Biochemist: The target is arsenate reductase from Gammaproteobacteria: MLRLHGIRNCDTVRRARRWLEARGLDYDFHDFRTEGLAAETLADWLERAGCTALVNRRSATWRGLAPEARRRIEAGDCLEVLLAHPTLLRRPVVEHPGGLLVGFDPATWQAVLE

The starting antibody Fv, with heavy (HC) and light (LC) chains each numbered sequentially, is: VH: EVQLQESGPSLVKPSQTLSLTCSVTGDSVTSDAWSWIRKFPGNKLEYMGYINGDGYKIYHPSLKSRISITRDTSKNQYYLQLNSVTTEDTATYYCASMTGDVWGAGTTVTVSS VL: DIVLTQSPATLSVTPGDSVSLSCRASQSIGSFLHWYQQKSHESPRLLIKYANKLESGIPSRFSGSGSGTDFTLSINSVETEDFGMYFCQQVRTTTYTFGGGTKLEIK

Structural biologist: Every structure here, and the effect of every mutation, is inferred from computed predictions rather than measured.

Biochemist: Does HC Tyr56Met/LC Thr94Val weaken or strengthen the grip on the target?

Structural biologist: It is predicted to strengthen it, so both mutations carry forward. HC Met56, in CDR-H2, still rests against target Arg33 but trades Thr87 for Pro86. LC Val94, in CDR-L3, covers target Gly36, Leu37 and Ala38, as threonine does. Replacing its hydroxyl with a methyl plausibly suits that nonpolar loop, though either mutation could supply the gain.

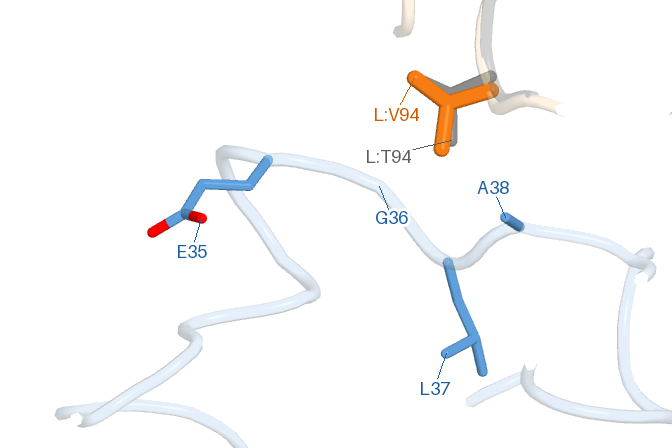
LC Thr94Val beside target Gly36, Leu37 and Ala38, with the old side chain gray, the new one orange and target residues blue. Each close-up shows one of several predicted models, with close polar atoms joined by dashes; the discussion ignores those that don't recur across predictions.

Biochemist: Does HC Asp54Asn/Ile58Gln raise binding?

Structural biologist: No, predicted binding drops sharply. In CDR-H2, Asn54 keeps aspartate's contacts with target His85 and Thr87 and adds a hydrogen bond to Thr61. Gln58 swaps isoleucine's packing against target Gly36 for a backbone hydrogen bond, while LC Arg92 loses its backbone bond to target Glu40. The new polar contacts may not repay those losses.

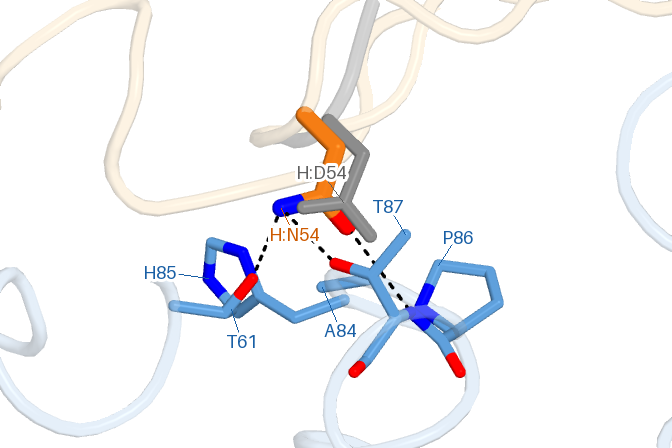
HC Asp54Asn with target Thr61, His85 and Thr87.

Biochemist: Where does HC Ala33Trp/Asp54Met land relative to the best design so far?

Structural biologist: Far below it in the prediction, and the antibody docks differently. HC Ala33, in CDR-H1, fits against target Ala84, and Asp54 hydrogen-bonds to target Thr87. Neither replacement holds a stable contact. Tryptophan may be too large for that space, and methionine cannot reproduce aspartate's polar bonds.

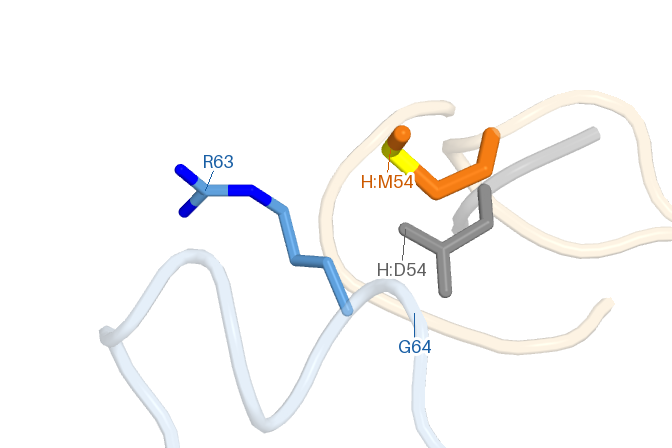
HC Asp54Met near target Arg63 and Gly64, with the earlier binder superimposed on the new pose.

Biochemist: How does HC Thr30Ala/LC Val94Tyr compare in affinity?

Structural biologist: Its predicted affinity falls short of the best design so far. HC position 30 only grazes target His85 either way. LC Tyr94 keeps target Gly36 but gives up Leu37 and Ala38, and HC Ile58 comes away from Gly36. The ring probably fits this loop less well than compact valine.

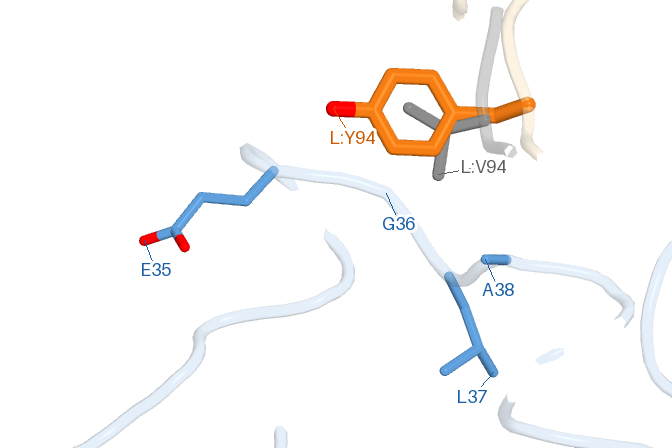
LC Val94Tyr beside target Gly36, Leu37 and Ala38.

Biochemist: What does HC Ser31Asp/LC Phe32Gln do to the grip?

Structural biologist: The modelled grip is much weaker. HC residue 31 bonds to target His85 through its backbone, and aspartate preserves that. LC Phe32, in CDR-L1, lies across target Ala39, Glu40 and Ala43. Glutamine misses Ala43, and LC Arg92 again loses its backbone bond to Glu40. This helix face may prefer a nonpolar partner, though the added HC charge could also matter.

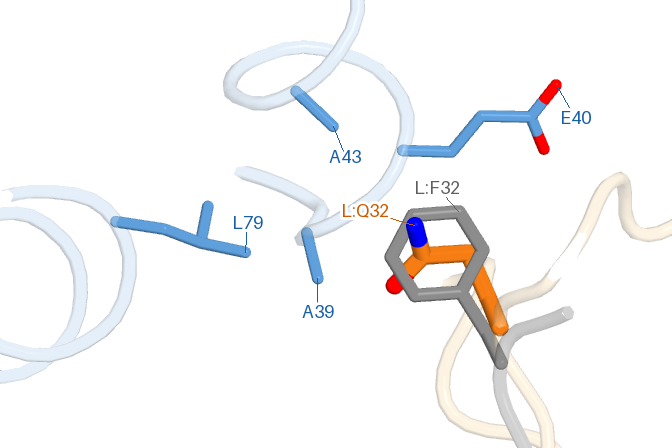
LC Phe32Gln against target Ala39, Glu40 and Ala43.

Biochemist: Does binding rise with HC Thr99Ser/LC Tyr50Asp?

Structural biologist: It doesn't; it is predicted to fall steeply. HC Thr99, in CDR-H3, leans on target Glu80, while LC Tyr50, in CDR-L2, contacts target Leu79 and Glu80 and hydrogen-bonds to the latter. Neither smaller replacement stays engaged. Aspartate also brings negative charge near a glutamate, which is probably unfavorable.

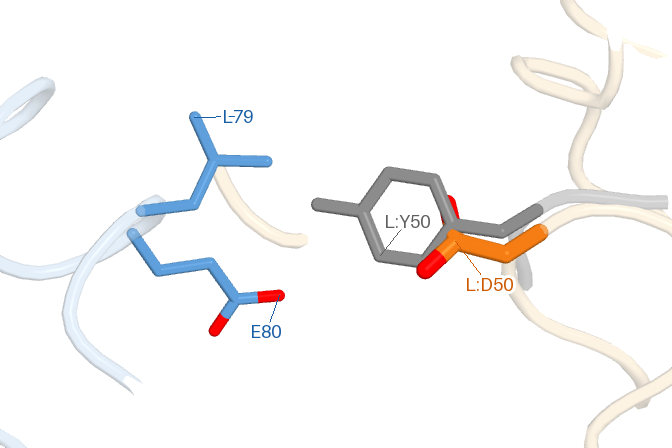
LC Tyr50Asp near target Leu79 and Glu80.

Biochemist: Where does HC Thr30Asn/LC Tyr50Phe land?

Structural biologist: Below the best design so far in predicted binding. HC Asn30 remains at the fringe of target His85. LC Phe50 preserves the ring's packing on target Leu79 and Glu80 but lacks the hydroxyl that bonds to Glu80. That suggests the hydrogen bond is useful, although the HC mutation may share the blame.

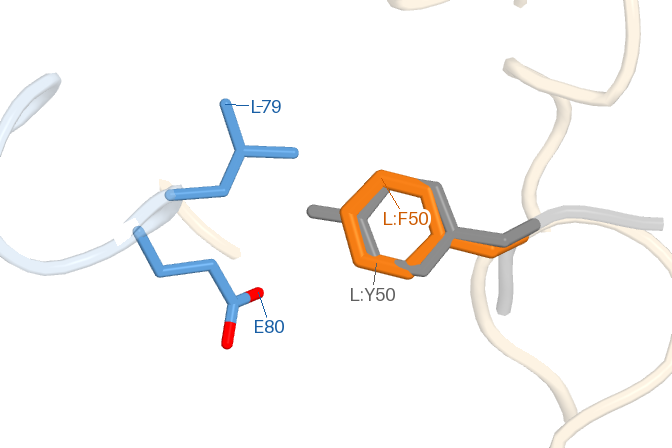
LC Tyr50Phe with target Leu79 and Glu80.

Biochemist: How does the affinity of HC Met56Gln/LC Arg92Tyr compare?

Structural biologist: It is predicted to fall far short. HC Gln56 retains target Arg33 but leaves Pro86, whose nonpolar ring may suit methionine better. Nearby, HC Asn52 shifts from target Ala84 toward Pro86. In CDR-L3, LC Tyr92 replaces arginine's salt bridge to target Glu40 with a hydrogen bond, keeping the packing and backbone bond. These effects cannot be separated here.

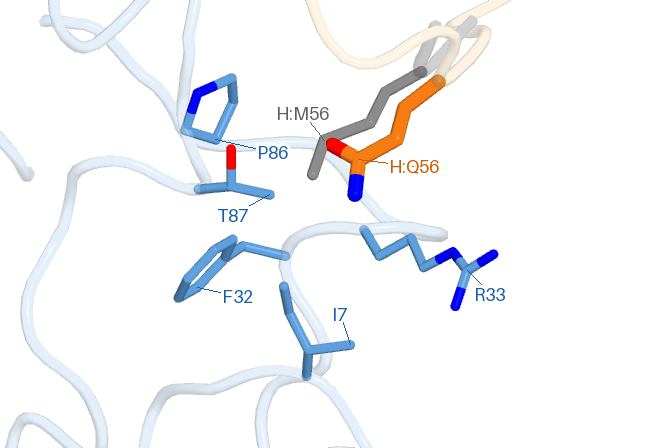
HC Met56Gln near target Arg33, Pro86 and Thr87.

Biochemist: Does HC Thr30Ile/Met98Val tighten or loosen the hold?

Structural biologist: It loosens it, according to the prediction. HC Ile30 hardly reaches target His85, just like threonine. HC Met98 extends from CDR-H3 to target Leu83, a hydrophobic contact that valine loses, presumably because it is too short. The backbone bond between LC Arg92 and target Glu40 also disappears.

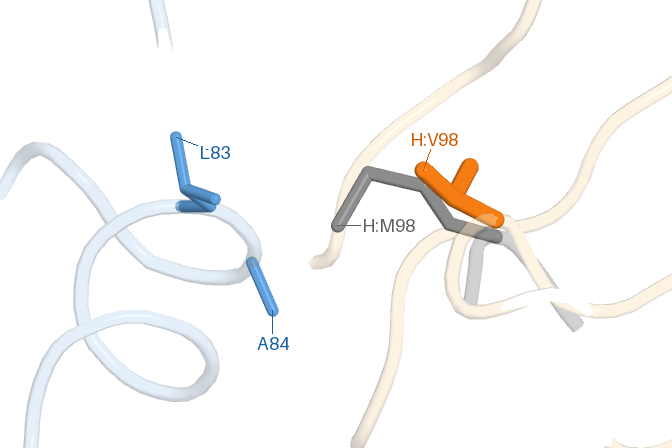
HC Met98Val near target Leu83 and Ala84.

Biochemist: Does HC Asp54Phe/LC Val94Leu raise binding?

Structural biologist: No, computed binding is much lower, and no reliable docking emerges, so there are no new contacts to interpret. Phenylalanine cannot make HC Asp54's hydrogen bonds to target Thr87, and leucine may be too long for LC Val94's place against the target Gly36 loop. Both explanations are tentative.

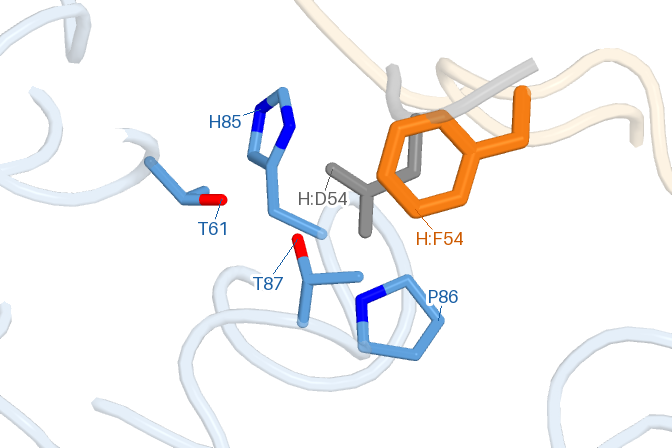
HC Asp54Phe with target His85, Pro86 and Thr87.

Biochemist: Where does HC Asp54Glu/Met56Gln land?

Structural biologist: Its predicted binding is far below the best design so far. HC Glu54 keeps the charge and hydrogen-bonds to target His85 and Thr87, but loses the packing on His85 and the bond to Thr87's backbone. HC Gln56 again misses target Pro86. HC Asn52 also leaves target Ala84, and LC Arg92 loses its backbone bond to target Glu40. The longer acid may fit poorly, but Gln56 is a recurring suspect.

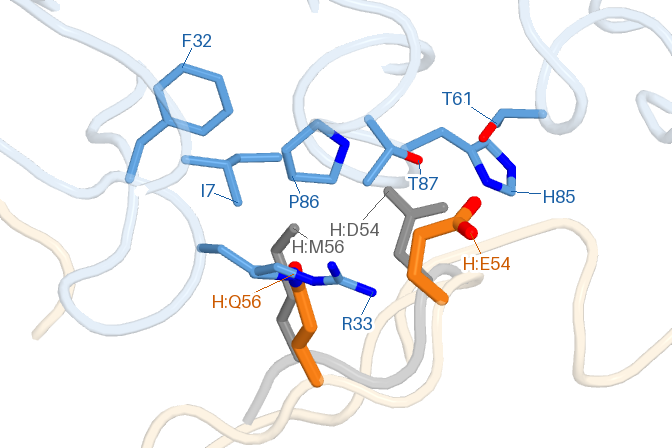
HC Asp54Glu/Met56Gln around target Arg33, His85, Pro86 and Thr87.

Biochemist: How does HC Asp32Asn/LC Arg92Ala compare in affinity?

Structural biologist: It outperforms the best design so far in the prediction, and both mutations carry forward. HC residue 32 only brushes target Ala84 and His85 before and after. LC Ala92 gives up the salt bridge but keeps its packing and backbone bond with target Glu40, and adds a backbone bond to Ala39. A small side chain may let the main chains settle together, though removing the HC charge could also help.

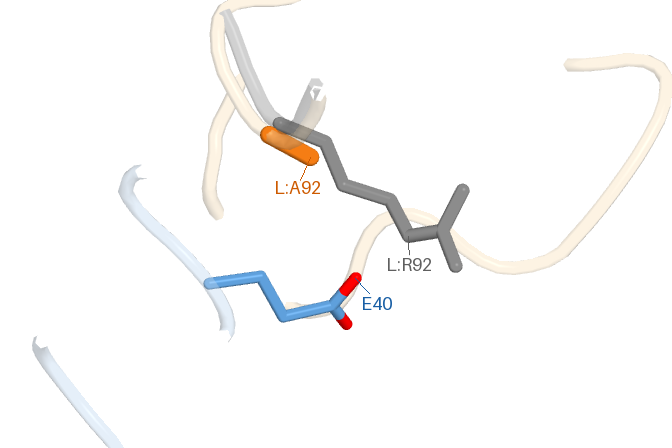
LC Arg92Ala beside target Glu40.

Biochemist: Does HC Gly53Thr/Asp54Asn weaken or strengthen the grip?

Structural biologist: It weakens the predicted grip considerably. HC Thr53 keeps glycine's backbone bond to target Ala84 and adds hydrogen bonds to Ala84 and His85. However, HC Asn54 loses its packing on His85 and its bond to target Thr87's backbone, and HC Ser31 lets go of His85. A side chain at position 53 may displace its neighbors.

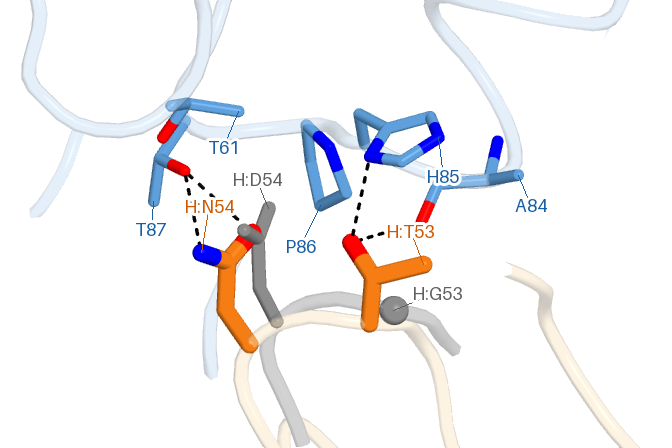
HC Gly53Thr/Asp54Asn against target Ala84, His85 and Thr87.

Biochemist: Does binding go up with HC Thr30Leu/Asn52Phe?

Structural biologist: No, it is predicted to go down markedly. HC Leu30 stays peripheral to target His85. HC Phe52 touches target Ala84 and Pro86 as asparagine does, and HC Met98 gains Ala84. But HC Gly53 loses its backbone bond to Ala84, and Asp54 loses target His85 and the Thr87 backbone. The ring probably wedges CDR-H2 away.

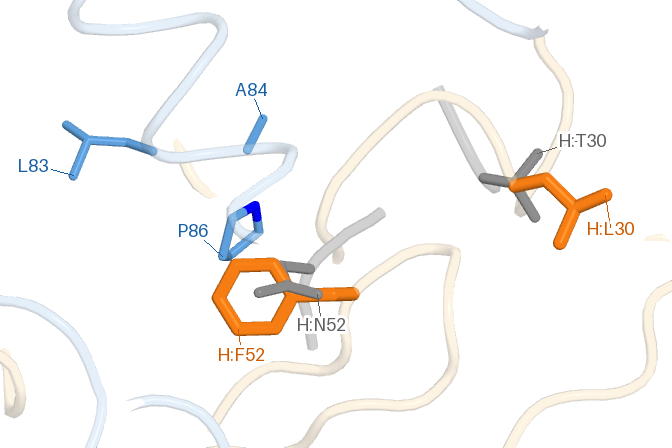
HC Thr30Leu/Asn52Phe with target Leu83, Ala84 and Pro86.

Biochemist: Where does HC Ser31Tyr/Asp54Asn land?

Structural biologist: On par with the best design so far in predicted binding, so it is not adopted. HC Tyr31 keeps the backbone bond to target His85 and reaches Ala66. HC Asn54 reproduces aspartate's contacts with target His85 and Thr87. The charge therefore seems dispensable, and the earlier Asn54 losses may stem from the accompanying mutations, unless Tyr31 offsets a cost here.

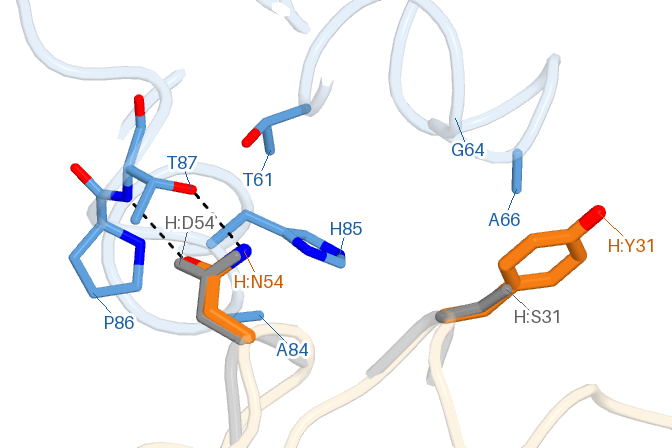
HC Ser31Tyr/Asp54Asn near target Ala66, His85 and Thr87.

Biochemist: How does LC Ile29Val/Val94Pro compare in affinity?

Structural biologist: Its modelled affinity falls short. LC residue 29 scarcely meets target Glu40 in either form. LC Pro94 holds target Leu37 but drops Gly36 and Ala38. Although LC Thr93 picks up Ala38, LC Tyr50 stops packing on target Leu79, and LC Ala92 on Glu40. Proline's constrained backbone may reshape CDR-L3.

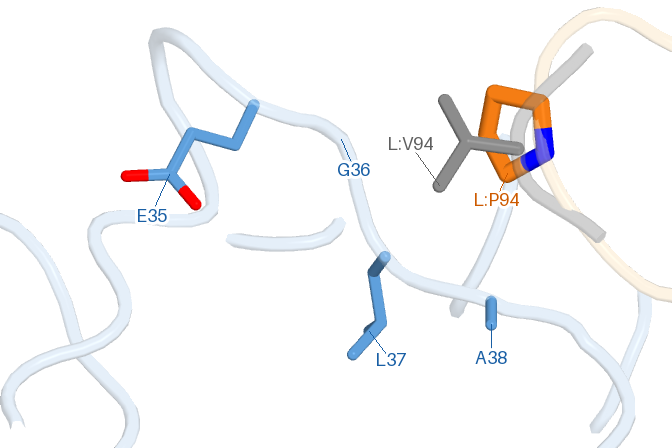
LC Val94Pro beside target Gly36, Leu37 and Ala38.

Biochemist: What does HC Asp54Pro/LC Phe32Leu do to the grip?

Structural biologist: The predicted grip is essentially unchanged, so the best design so far stands. HC Pro54 forfeits the hydrogen bonds to target Thr87 but nestles against His85, Pro86 and Thr87. LC Leu32 keeps target Ala39 and Glu40 while missing Ala43. Close packing can apparently replace hydrogen bonding at HC position 54. Leucine loses the same Ala43 contact as glutamine, so that loss alone is unlikely to explain the earlier drop.

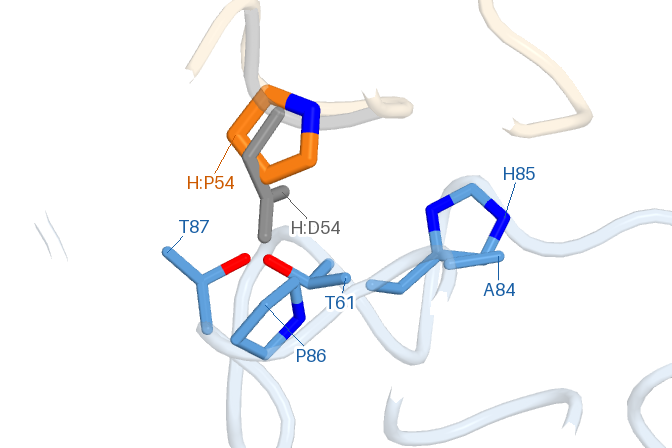
HC Asp54Pro against target His85, Pro86 and Thr87.

Biochemist: Which design is best overall?

Structural biologist: The one combining HC Asp32Asn/Tyr56Met with LC Arg92Ala/Thr94Val. It is predicted to bind far better than the start, with a confidently modelled interface.

Its sequence is: VH: EVQLQESGPSLVKPSQTLSLTCSVTGDSVTSNAWSWIRKFPGNKLEYMGYINGDGMKIYHPSLKSRISITRDTSKNQYYLQLNSVTTEDTATYYCASMTGDVWGAGTTVTVSS VL: DIVLTQSPATLSVTPGDSVSLSCRASQSIGSFLHWYQQKSHESPRLLIKYANKLESGIPSRFSGSGSGTDFTLSINSVETEDFGMYFCQQVATVTYTFGGGTKLEIK

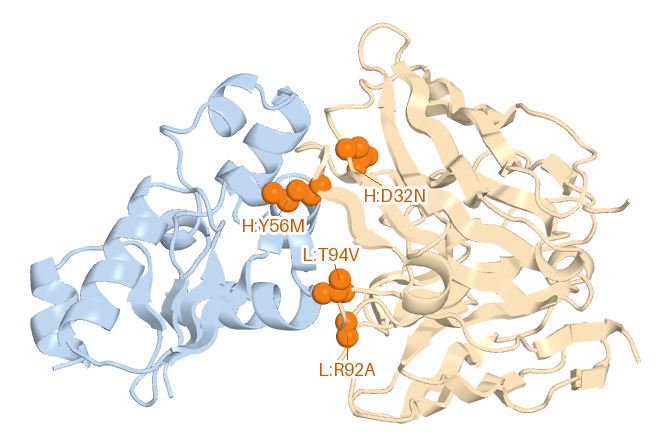
The whole final complex, with the target pale blue, the binder pale orange and side chains that differ from the start as orange spheres.

Biochemist: What does this target want from a binder?

Structural biologist: The predictions favor a close fit on neighboring patches, though paired mutations make each position's preference an inference.

Along target Ala84 to Thr87, they favor small HC residues: Ala33, Asn52, Gly53 and a compact residue at 54, where aspartate, asparagine and proline all appear workable. HC Ser31 and Gly53 contribute backbone hydrogen bonds, and methionine at HC 56 spans target Arg33 and Pro86.

On the helix carrying target Leu79, Glu80 and Leu83, they favor a long hydrophobic side chain at HC 98, threonine at HC 99 and tyrosine, with its hydroxyl, at LC 50. Framework LC Lys49 forms a salt bridge to Glu80, though no design varies it.

From target Glu35 to Ala43, they favor nonpolar cover from HC Ile58, LC Val94 and phenylalanine or leucine at LC 32, with alanine at LC 92 bonding through its backbone.

They disfavor added bulk at HC 33, 52 and 53, long or aromatic residues at HC 54, larger residues or proline at LC 94, glutamine in place of nonpolar contacts, and an acid facing target Glu80. An extra hydrogen bond or salt bridge appears to matter less than keeping the surrounding loops seated.